# Nanobody variants against an HTH LytTR-type domain-containing protein

The target is an HTH LytTR-type domain-containing protein: MKQLLIIQNGSTEMMRLAFDEILYIRSDGNYCVMTLSNGEEIQLWMSLKAITELIDQQMRQQEIVFVRVGKQYVLNLHYISRIDTKKDQLSLWRKELSQKIVLDSISHKALQLLEEGIK

The starting binder is a nanobody (VHH), numbered sequentially along its chain: EVQLVESGGGLVQPGRSLTLSCAASGFNVRFNIMGWYRQAPGKQRELVALIRLGLILYADSVKGRFTISRDNAKNSIYLQMNSLRPEDTALYYCAKSRRGTLNLDNPPFDYWGQGTQVTVSS

This is the structural model for those sequences.
Amino acid sequence: MKQLLIIQNGSTEMMRLAFDEILYIRSDGNYCVMTLSNGEEIQLWMSLKAITELIDQQMRQQEIVFVRVGKQYVLNLHYISRIDTKKDQLSLWRKELSQKIVLDSISHKALQLLEEGIK
Amino acid sequence: EVQLVESGGGLVQPGRSLTLSCAASGFNVRFNIMGWYRQAPGKQRELVALIRLGLILYADSVKGRFTISRDNAKNSIYLQMNSLRPEDTALYYCAKSRRGTLNLDNPPFDYWGQGTQVTVSS
């Protein structure tokens, strides 16, 4: 059964989406951008910290795992498809995407922790 | 009420093994970030290992020697400590995060047990 995340985005937009639709969220200045599993990007009028707290408040007894990496990213662990510690790159992929999403600006240590810890 | 009860500590010789247990109540370990921390005399408390569904992390100092595990039916986590060294001597704490999202820079643990002492000496 899919649990829904409910987001009041600013004053004018309410969204309901399944937690497993969230591919990743990146910081964009004082706000953030959420990328869905189909590649759609949604501008959120809240900080990365704020959306993380909202996820923590609403997520109950779920097998979905979100990992905050530095100040720039919150990742859905399920969609990490590749970690390259030489290039300091992390790839996200899901079948609905036409191309892998490659993230940089992630510390070498964080990439090592993820590469070693993912089971 | 969240409770964490550690057991299994003791005095052992270098090179031997111990298994620590942490029995949890008031929540399901399956859906939570759980971890083991340790504090040696005169040092800051340090993360030893943590476990979340699909993710296990270890401190560099214990990799290859320690194994964290979870038993959902007993609502417990364990720390298997092999090849123990005198520098592993510490008070070991079971810990739980209130948050579901793991911050790799600063794992946010909010609940702690009373600890179980591990002493490694000849």
């Amino acid at each position: 059964m899919k649990q829904l995340l409910i987001i009041q985005n600013g004053s004018t937009e309410m969204m309901r989406l399944a937690f497993d639709e969230i591919l990743y969220i990146r910081s964009d200045g004082n706000y953030c951008v959420m990328t869905l599993s189909n590649g759609e990007e949604i501008q959120l009028w809240m900080s990365l910290k704020a959306i993380t707290e909202l996820i923590d408040q609403q997520m109950r007894q779920q097998e979905i795992v979100f990992v905050r990496v530095g100040k720039q990213y919150v990742l859905n662990l399920h969609y990490i498809s590749r970690i390259d510690t030489k290039k300091d790159q992390l790839s996200l992929w899901r079948k609905e995407l036409s191309q892998k999403i490659v993230l940089d600006s992630i510390s070498h240590k964080a990439l090592q922790l993820l590469e070693e810890g993912i089971k | 009420e969240v409770q964490l009860v550690e057991s299994g500590g003791g005095l052992v010789q270098p090179g031997r093994s111990l298994t620590l247990s942490c029995a949890a109540s008031g929540f399901n370990v399956r859906f939570n970030i759980m971890g083991w921390y340790r504090q040696a005399p005169g040092k800051q408390r340090e993360l030893v290992a943590l476990i979340r569904l699909g993710l296990i992390l270890y401190a560099d100092s214990v990799k290859g020697r320690f194994t964290i595990s979870r038993d959902n039916a007993k609502n417990s986590i364990y720390l298997q400590m092999n090849s123990l060294r005198p520098e592993d001597t510490a008070l070991y704490y079971c810990a739980k995060s209130r948050r579901g999202t793991l911050n790799l820079d600063n794992p946010p643990f909010d609940y702690w047990g009373q600890g179980t002492q591990v002493t490694v000496s000849s």

All structures and effects described here are computational predictions, and none has been confirmed by experiment.

## I56S

If the binder takes on I56S, its engagement with the target is predicted to be severely impaired. In the starting design, I56 of CDR2 forms a main-chain hydrogen bond with target G117 and rests against target K119. With serine, the binder cannot be placed reliably. Serine could make the same backbone bond, which suggests that the larger, nonpolar side chain helps hold this segment in position.

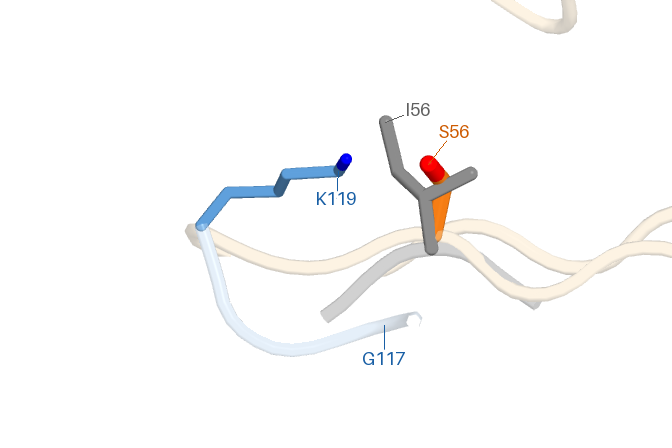
I56S overlaid on the earlier pose, with the old side chain in gray, the new one in orange and target G117 and K119 in blue. Here and below, any dashes link polar atoms that lie close in one sampled model; the description keeps to bonds found in a majority of the models.

## T101Y

The binder is altered by T101Y, and its predicted grip on the target loosens. T101 of CDR3 lies against target T52 and F66 and hydrogen-bonds to target D56 through both backbone and side chain. The variant yields no dependable binding geometry, possibly because an aromatic ring is too large for this space.

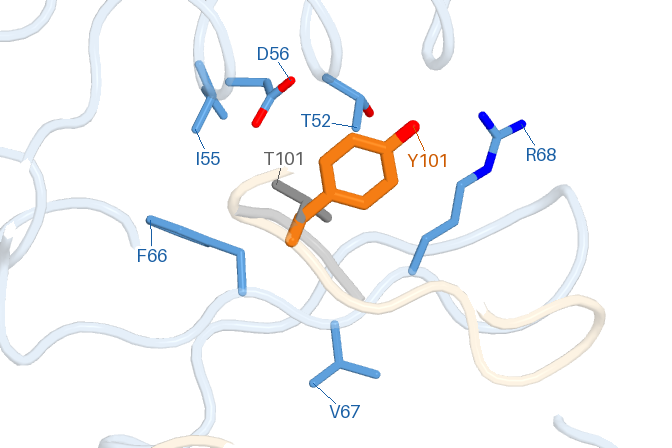
T101Y with target T52, I55, D56 and F66 to R68.

## L104Y

For the binder in complex with the target, L104Y is predicted to be a strongly affinity-reducing change. L104 of CDR3 meets a nonpolar patch of target V67, A110 and L114, while its backbone pairs with target R68. The variant's placement is uncertain, but a longer side chain with a polar tip plausibly fits this patch poorly.

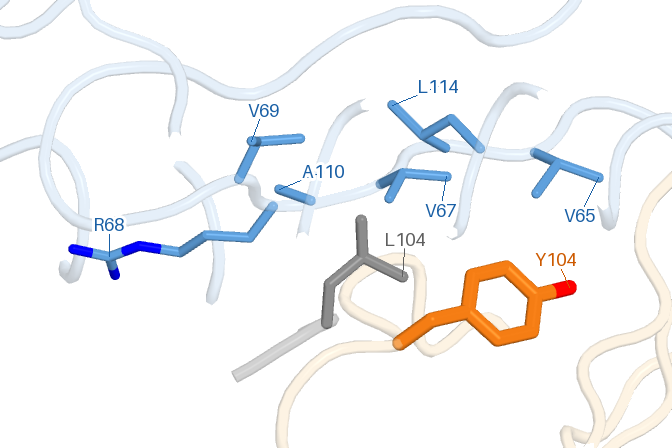
L104Y overlaid on the earlier pose, with target V67, R68, A110 and L114.

## F31Y+T101S

With F31Y+T101S, predicted binding goes down. In CDR1, F31 touches target Q61 and Q62, whereas tyrosine retains only Q61. Binder S101 keeps the hydrogen bonds to target D56 and the contact with F66 but loses target T52, consistent with its missing methyl group. Either edit could be responsible.

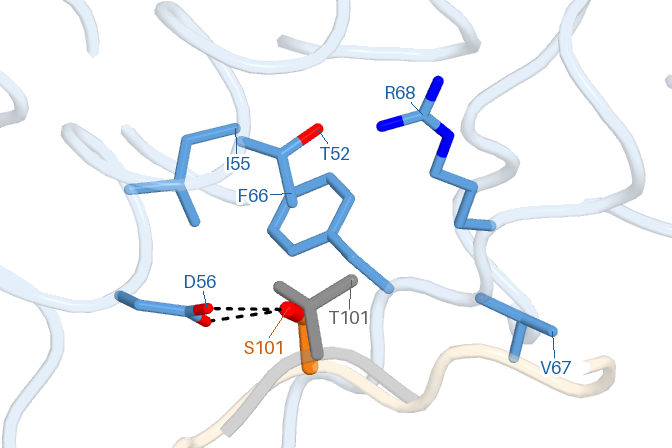
T101S with target T52, D56 and F66.

## D105S

Our model suggests that D105S greatly hinders recognition of the target. D105 of CDR3 only grazes target G70, and the serine variant has no reliable bound arrangement. The contacts do not explain so large an effect, although the aspartate might support the loop's shape.

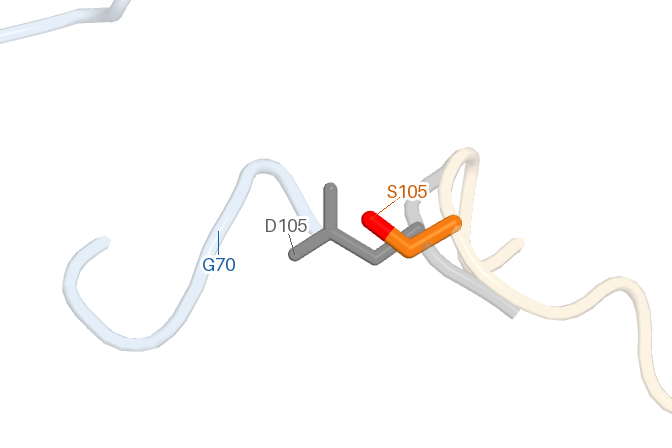
D105S with target G70.

## L104N+D105E

If the binder takes on L104N+D105E, its engagement is expected to be much weaker. Asparagine puts a polar amide where leucine met target V67, A110 and L114, and glutamate lengthens the acidic side chain near target G70. Loss of nonpolar contact is a plausible cause, but the complex is poorly defined and the edits cannot be separated.

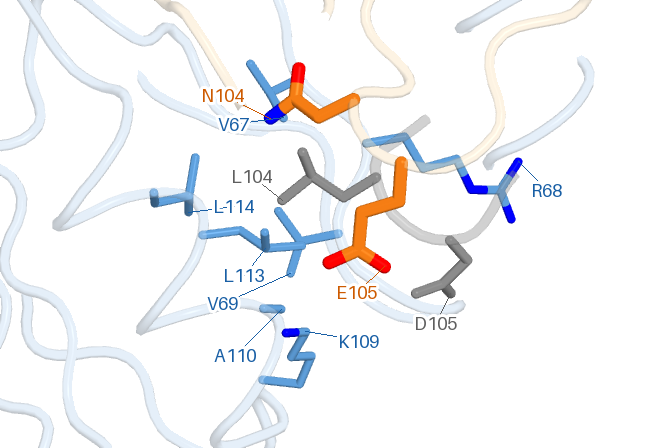
L104N+D105E overlaid on the earlier pose, with target V67 to V69, K109, A110, L113 and L114.

## L53Y

The binder is altered by L53Y, and its modelled grip stays about as it was. L53 of CDR2 contacts target E63, and tyrosine keeps that contact while also reaching target H78. The added contact brings no evident benefit, so the starting sequence remains the working design.

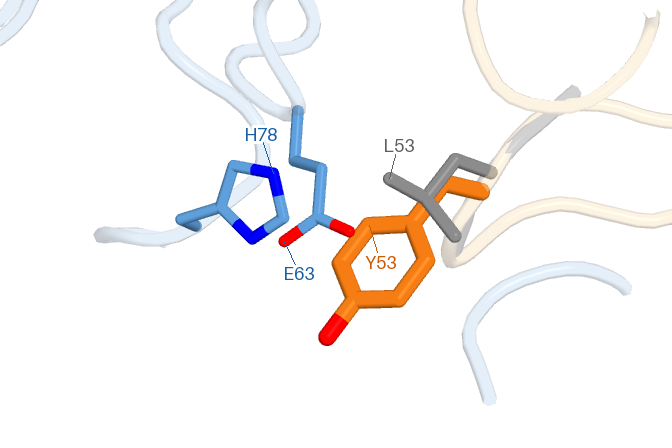
L53Y with target E63 and H78.

## L102F

In the modelled complex, L102F is an affinity-reducing change. L102 of CDR3 pairs its backbone with target F66 and R68, much as neighbouring strands do in a sheet. The phenylalanine variant is not placed with confidence. Its rigid ring may be hard to accommodate where the main chains approach so closely.

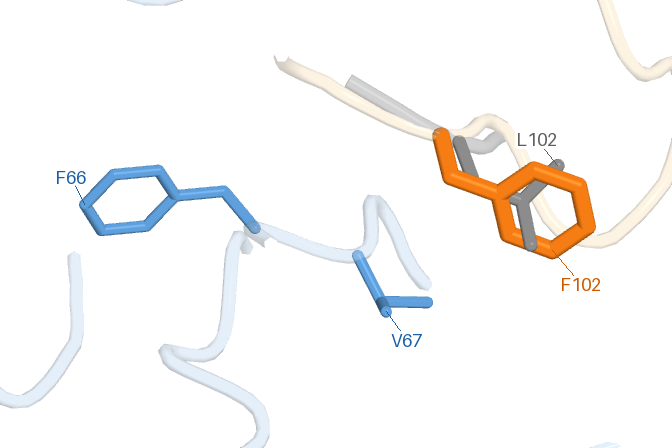
L102F with target F66 and V67.

## D105T

What happens to predicted binding with D105T is that it falls. Threonine, like serine, removes the negative charge and leaves the binding geometry unresolved. The aspartate's marginal contact with target G70 again offers no explanation.

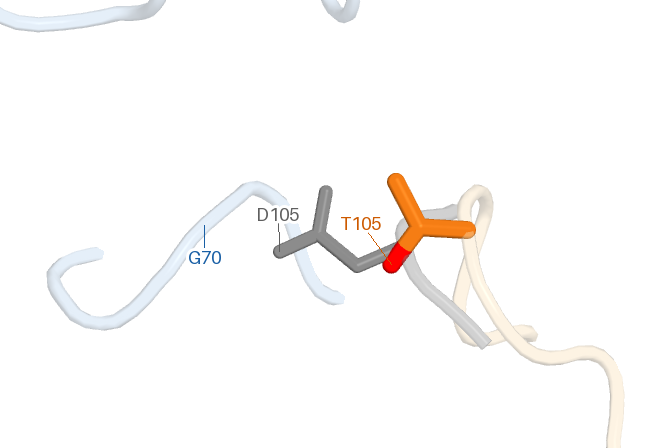
D105T with target G70.

## G54P

Our model suggests that G54P greatly enhances recognition of the target. G54 of CDR2 offers only a main-chain hydrogen bond with target K119. Proline preserves it and adds contact with target L77, while binder L53 loses touch with target E63. The ring probably helps by covering nonpolar surface and restricting a flexible loop. G54P enters the working design.

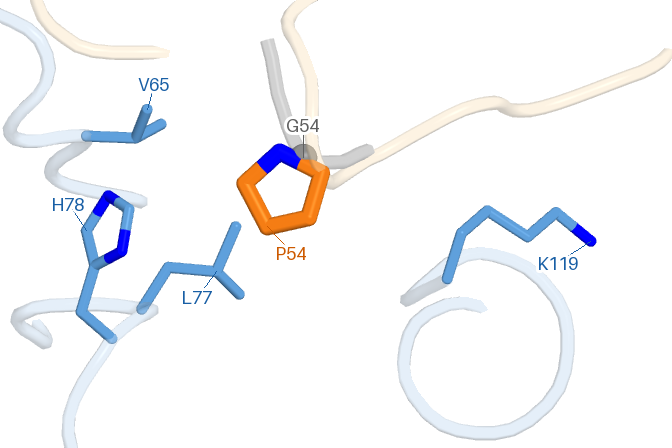
G54P with target V65, L77, H78 and K119.

## G100K

If the binder takes on G100K, its engagement is predicted to be enhanced. This CDR3 position keeps its backbone hydrogen bond to target D56, and the new side chain lies along target D56 and M59. Next door, binder T101 gains contact with target V67 and R68 but gives up its side-chain hydrogen bond to D56. No salt bridge appears for the lysine, so added packing is the likelier explanation. G100K is carried forward.

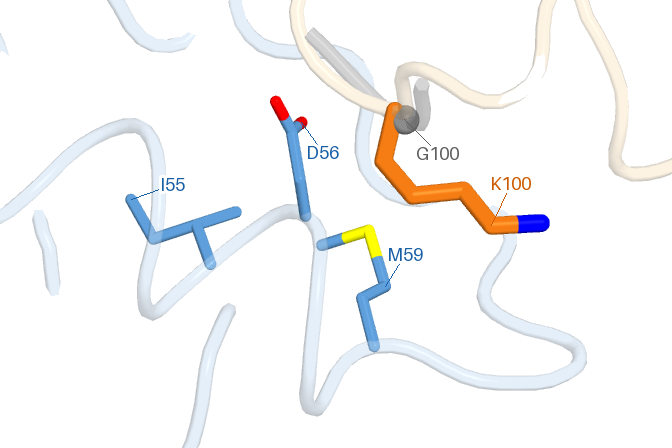
G100K with target I55, D56 and M59.

## T101V+L102I

The binder is altered by T101V+L102I, which tightens its predicted grip. Valine replaces a hydroxyl that no longer bonds to target D56 with a methyl group, keeping the existing contacts and adding target I55. Binder I102 retains the backbone pairing and gains target V67, while binder L104 loses target V67 and A110. Branched nonpolar side chains appear to suit this stretch, though neither edit can be credited alone. Both join the working design.

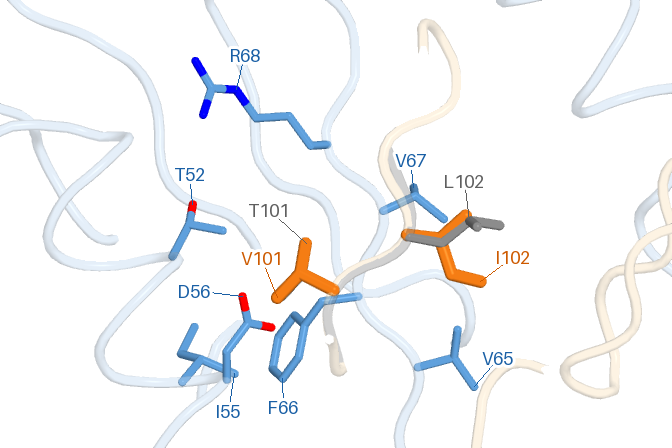
T101V+L102I with target T52, I55, D56 and V65 to R68.

## F31N+I102Y

For the bound nanobody, F31N+I102Y is computed to be a strongly affinity-reducing change. Binder N31 still touches target Q61 but trades packing against Q62 and E63 for hydrogen bonds. Binder Y102 keeps the backbone pairing, yet both it and V101 lose target V67. New contacts from binder L104 to target V69 and from binder D105 to target G70 do not compensate. As with L102F, an aromatic ring may be unsuitable here, although F31N could also contribute.

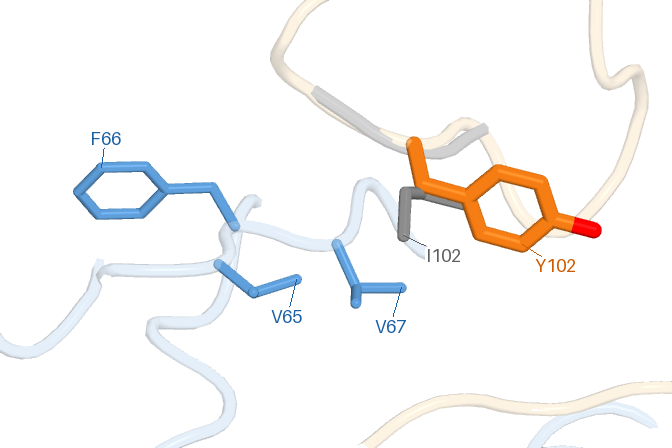
I102Y with target V65, F66 and V67.

## R52K+I102V

With R52K+I102V, predicted binding stays roughly level. In CDR2, lysine keeps the arginine's hydrogen bond to the backbone of target I64 and its contact with V65, but loses the bond to Q62. Binder V102 keeps the backbone pairing without reaching target V67. Added contacts elsewhere, including binder L55 with target V65 and binder L104 with target A110, may offset these losses. Neither edit is retained.

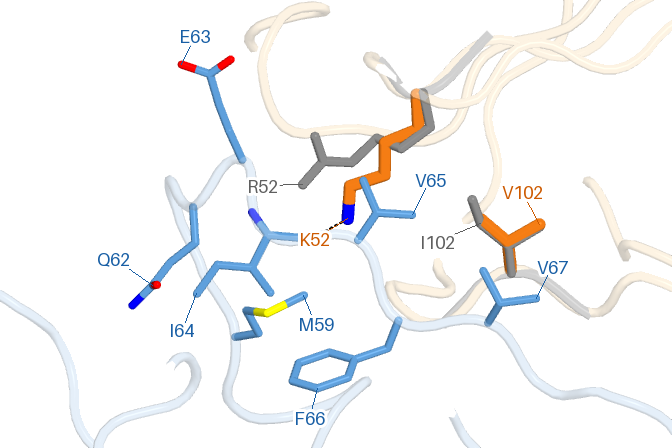
R52K+I102V with target M59 and Q62 to V67.

## L55F

Our model suggests that L55F has little effect on recognition of the target. L55 of CDR2 sits against target G117 and I118. Phenylalanine exchanges I118 for target L77 and L114, and binder L104 regains target V67 and A110. The site seems to accept either nonpolar side chain, and the working design keeps leucine.

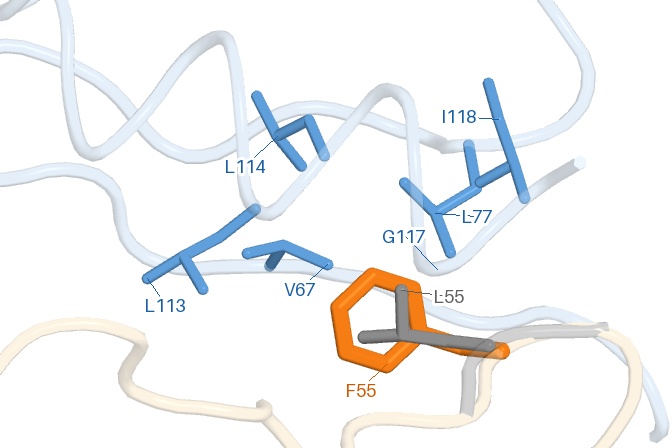
L55F with target L77, L114, G117 and I118.

## R99I+V101T

If the binder takes on R99I+V101T, its engagement is expected to be impaired. In the working design, R99 of CDR3 forms a salt bridge with target D56, which isoleucine can only touch. Binder T101 restores a side-chain hydrogen bond to D56 but loses target I55 and R68, while binder L104 recovers target V67 and A110. The cost may come from the missing charge pair, the reduced packing at binder position 101, or both.

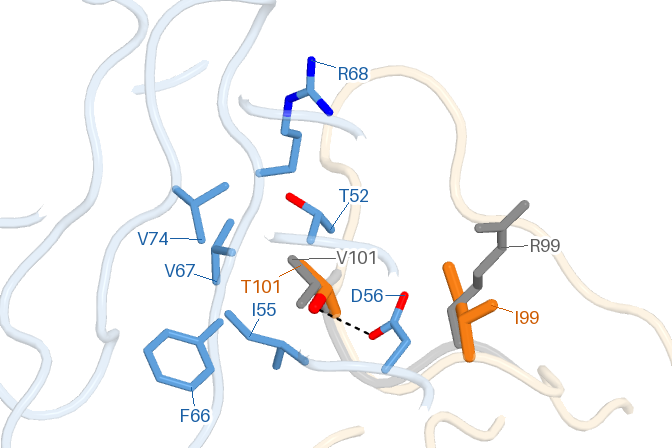
R99I+V101T with target T52, I55, D56 and F66 to R68.

## R30Q+I102Q

The binder is altered by R30Q+I102Q, and its computed grip loosens sharply. In CDR1, the salt bridge from R30 to target E63 becomes a hydrogen bond. Binder Q102 keeps the isoleucine's contacts, but target R68 loses its contact with binder N103 and its backbone bond with binder L104, even as L104 gains nonpolar neighbours. Weaker charge pairing and a disturbed CDR3 are both plausible causes.

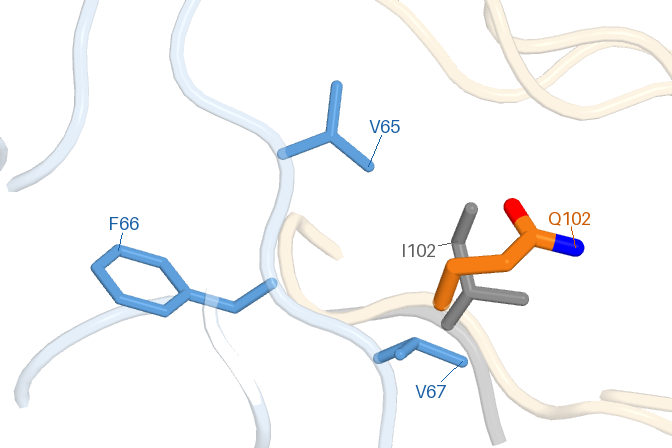
I102Q with target V65, F66 and V67.

## P54G+V101T

In the modelled complex, P54G+V101T is an affinity-reducing change. Glycine keeps the backbone bond with target K119 but gives up the proline's contacts with target L77 and H78. Threonine again trades target I55 and R68 for a hydrogen bond to D56, and nearby contacts shift. The earlier result for G54P alone suggests that removing the proline contributes, while the share of V101T is unresolved.

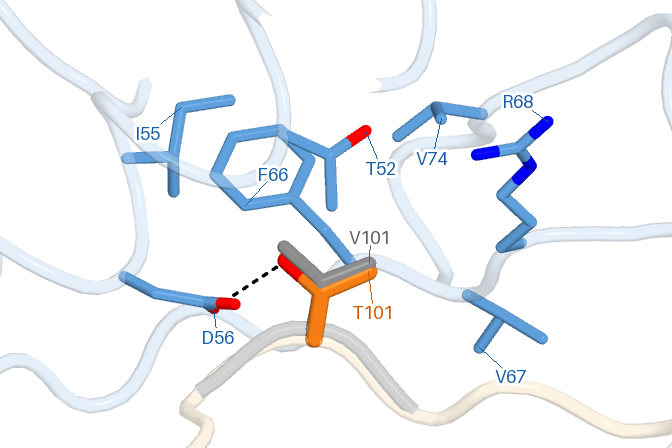
V101T with target T52, I55, D56 and F66 to R68.

## G54P+G100K+T101V+L102I

The best design overall carries G54P+G100K+T101V+L102I and is predicted to bind far better than the starting design, with a confidently modelled interface.

Its sequence is: EVQLVESGGGLVQPGRSLTLSCAASGFNVRFNIMGWYRQAPGKQRELVALIRLPLILYADSVKGRFTISRDNAKNSIYLQMNSLRPEDTALYYCAKSRRKVINLDNPPFDYWGQGTQVTVSS

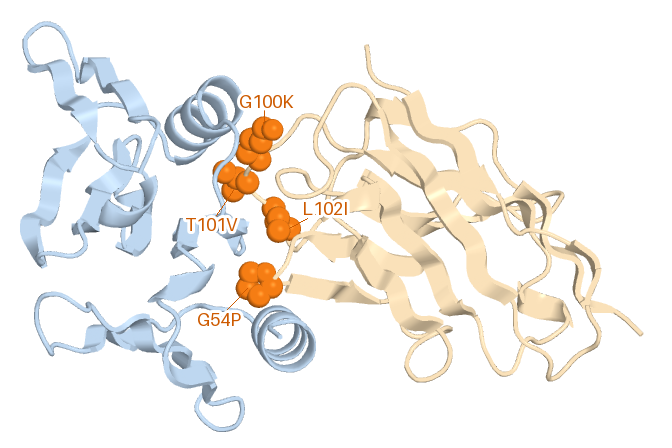
The whole final complex, with the target in pale blue, the binder in pale orange and side chains that differ from the start as orange spheres.

The predictions favor a binder whose CDR3 pairs its backbone with the target strand from F66 to R68 and presents medium-sized aliphatic side chains: valine at 101, isoleucine or possibly valine at 102, and leucine at 104. Just before this stretch, they favor binder K100 lying along target D56 and M59.

In CDR2, they favor proline at 54 against target L77 and H78, and isoleucine at 56, with backbone bonds to target K119 and G117, respectively. Binder positions 53 and 55 tolerate aromatic rings without a clear gain. The best design also keeps binder F31 and salt bridges from binder R30 to target E63 and from binder R99 to target D56, though support for these comes only from paired edits. Its framework salt bridges, from D60 to target K109 and from K63 to target E116, are untested.

The predictions disfavor aromatic rings at binder positions 101, 102 and 104, serine at 56, and serine or threonine in place of D105, despite its minimal contact with the target. Paired edits also caution against polar side chains at 101, 102 and 104, even where they add a hydrogen bond.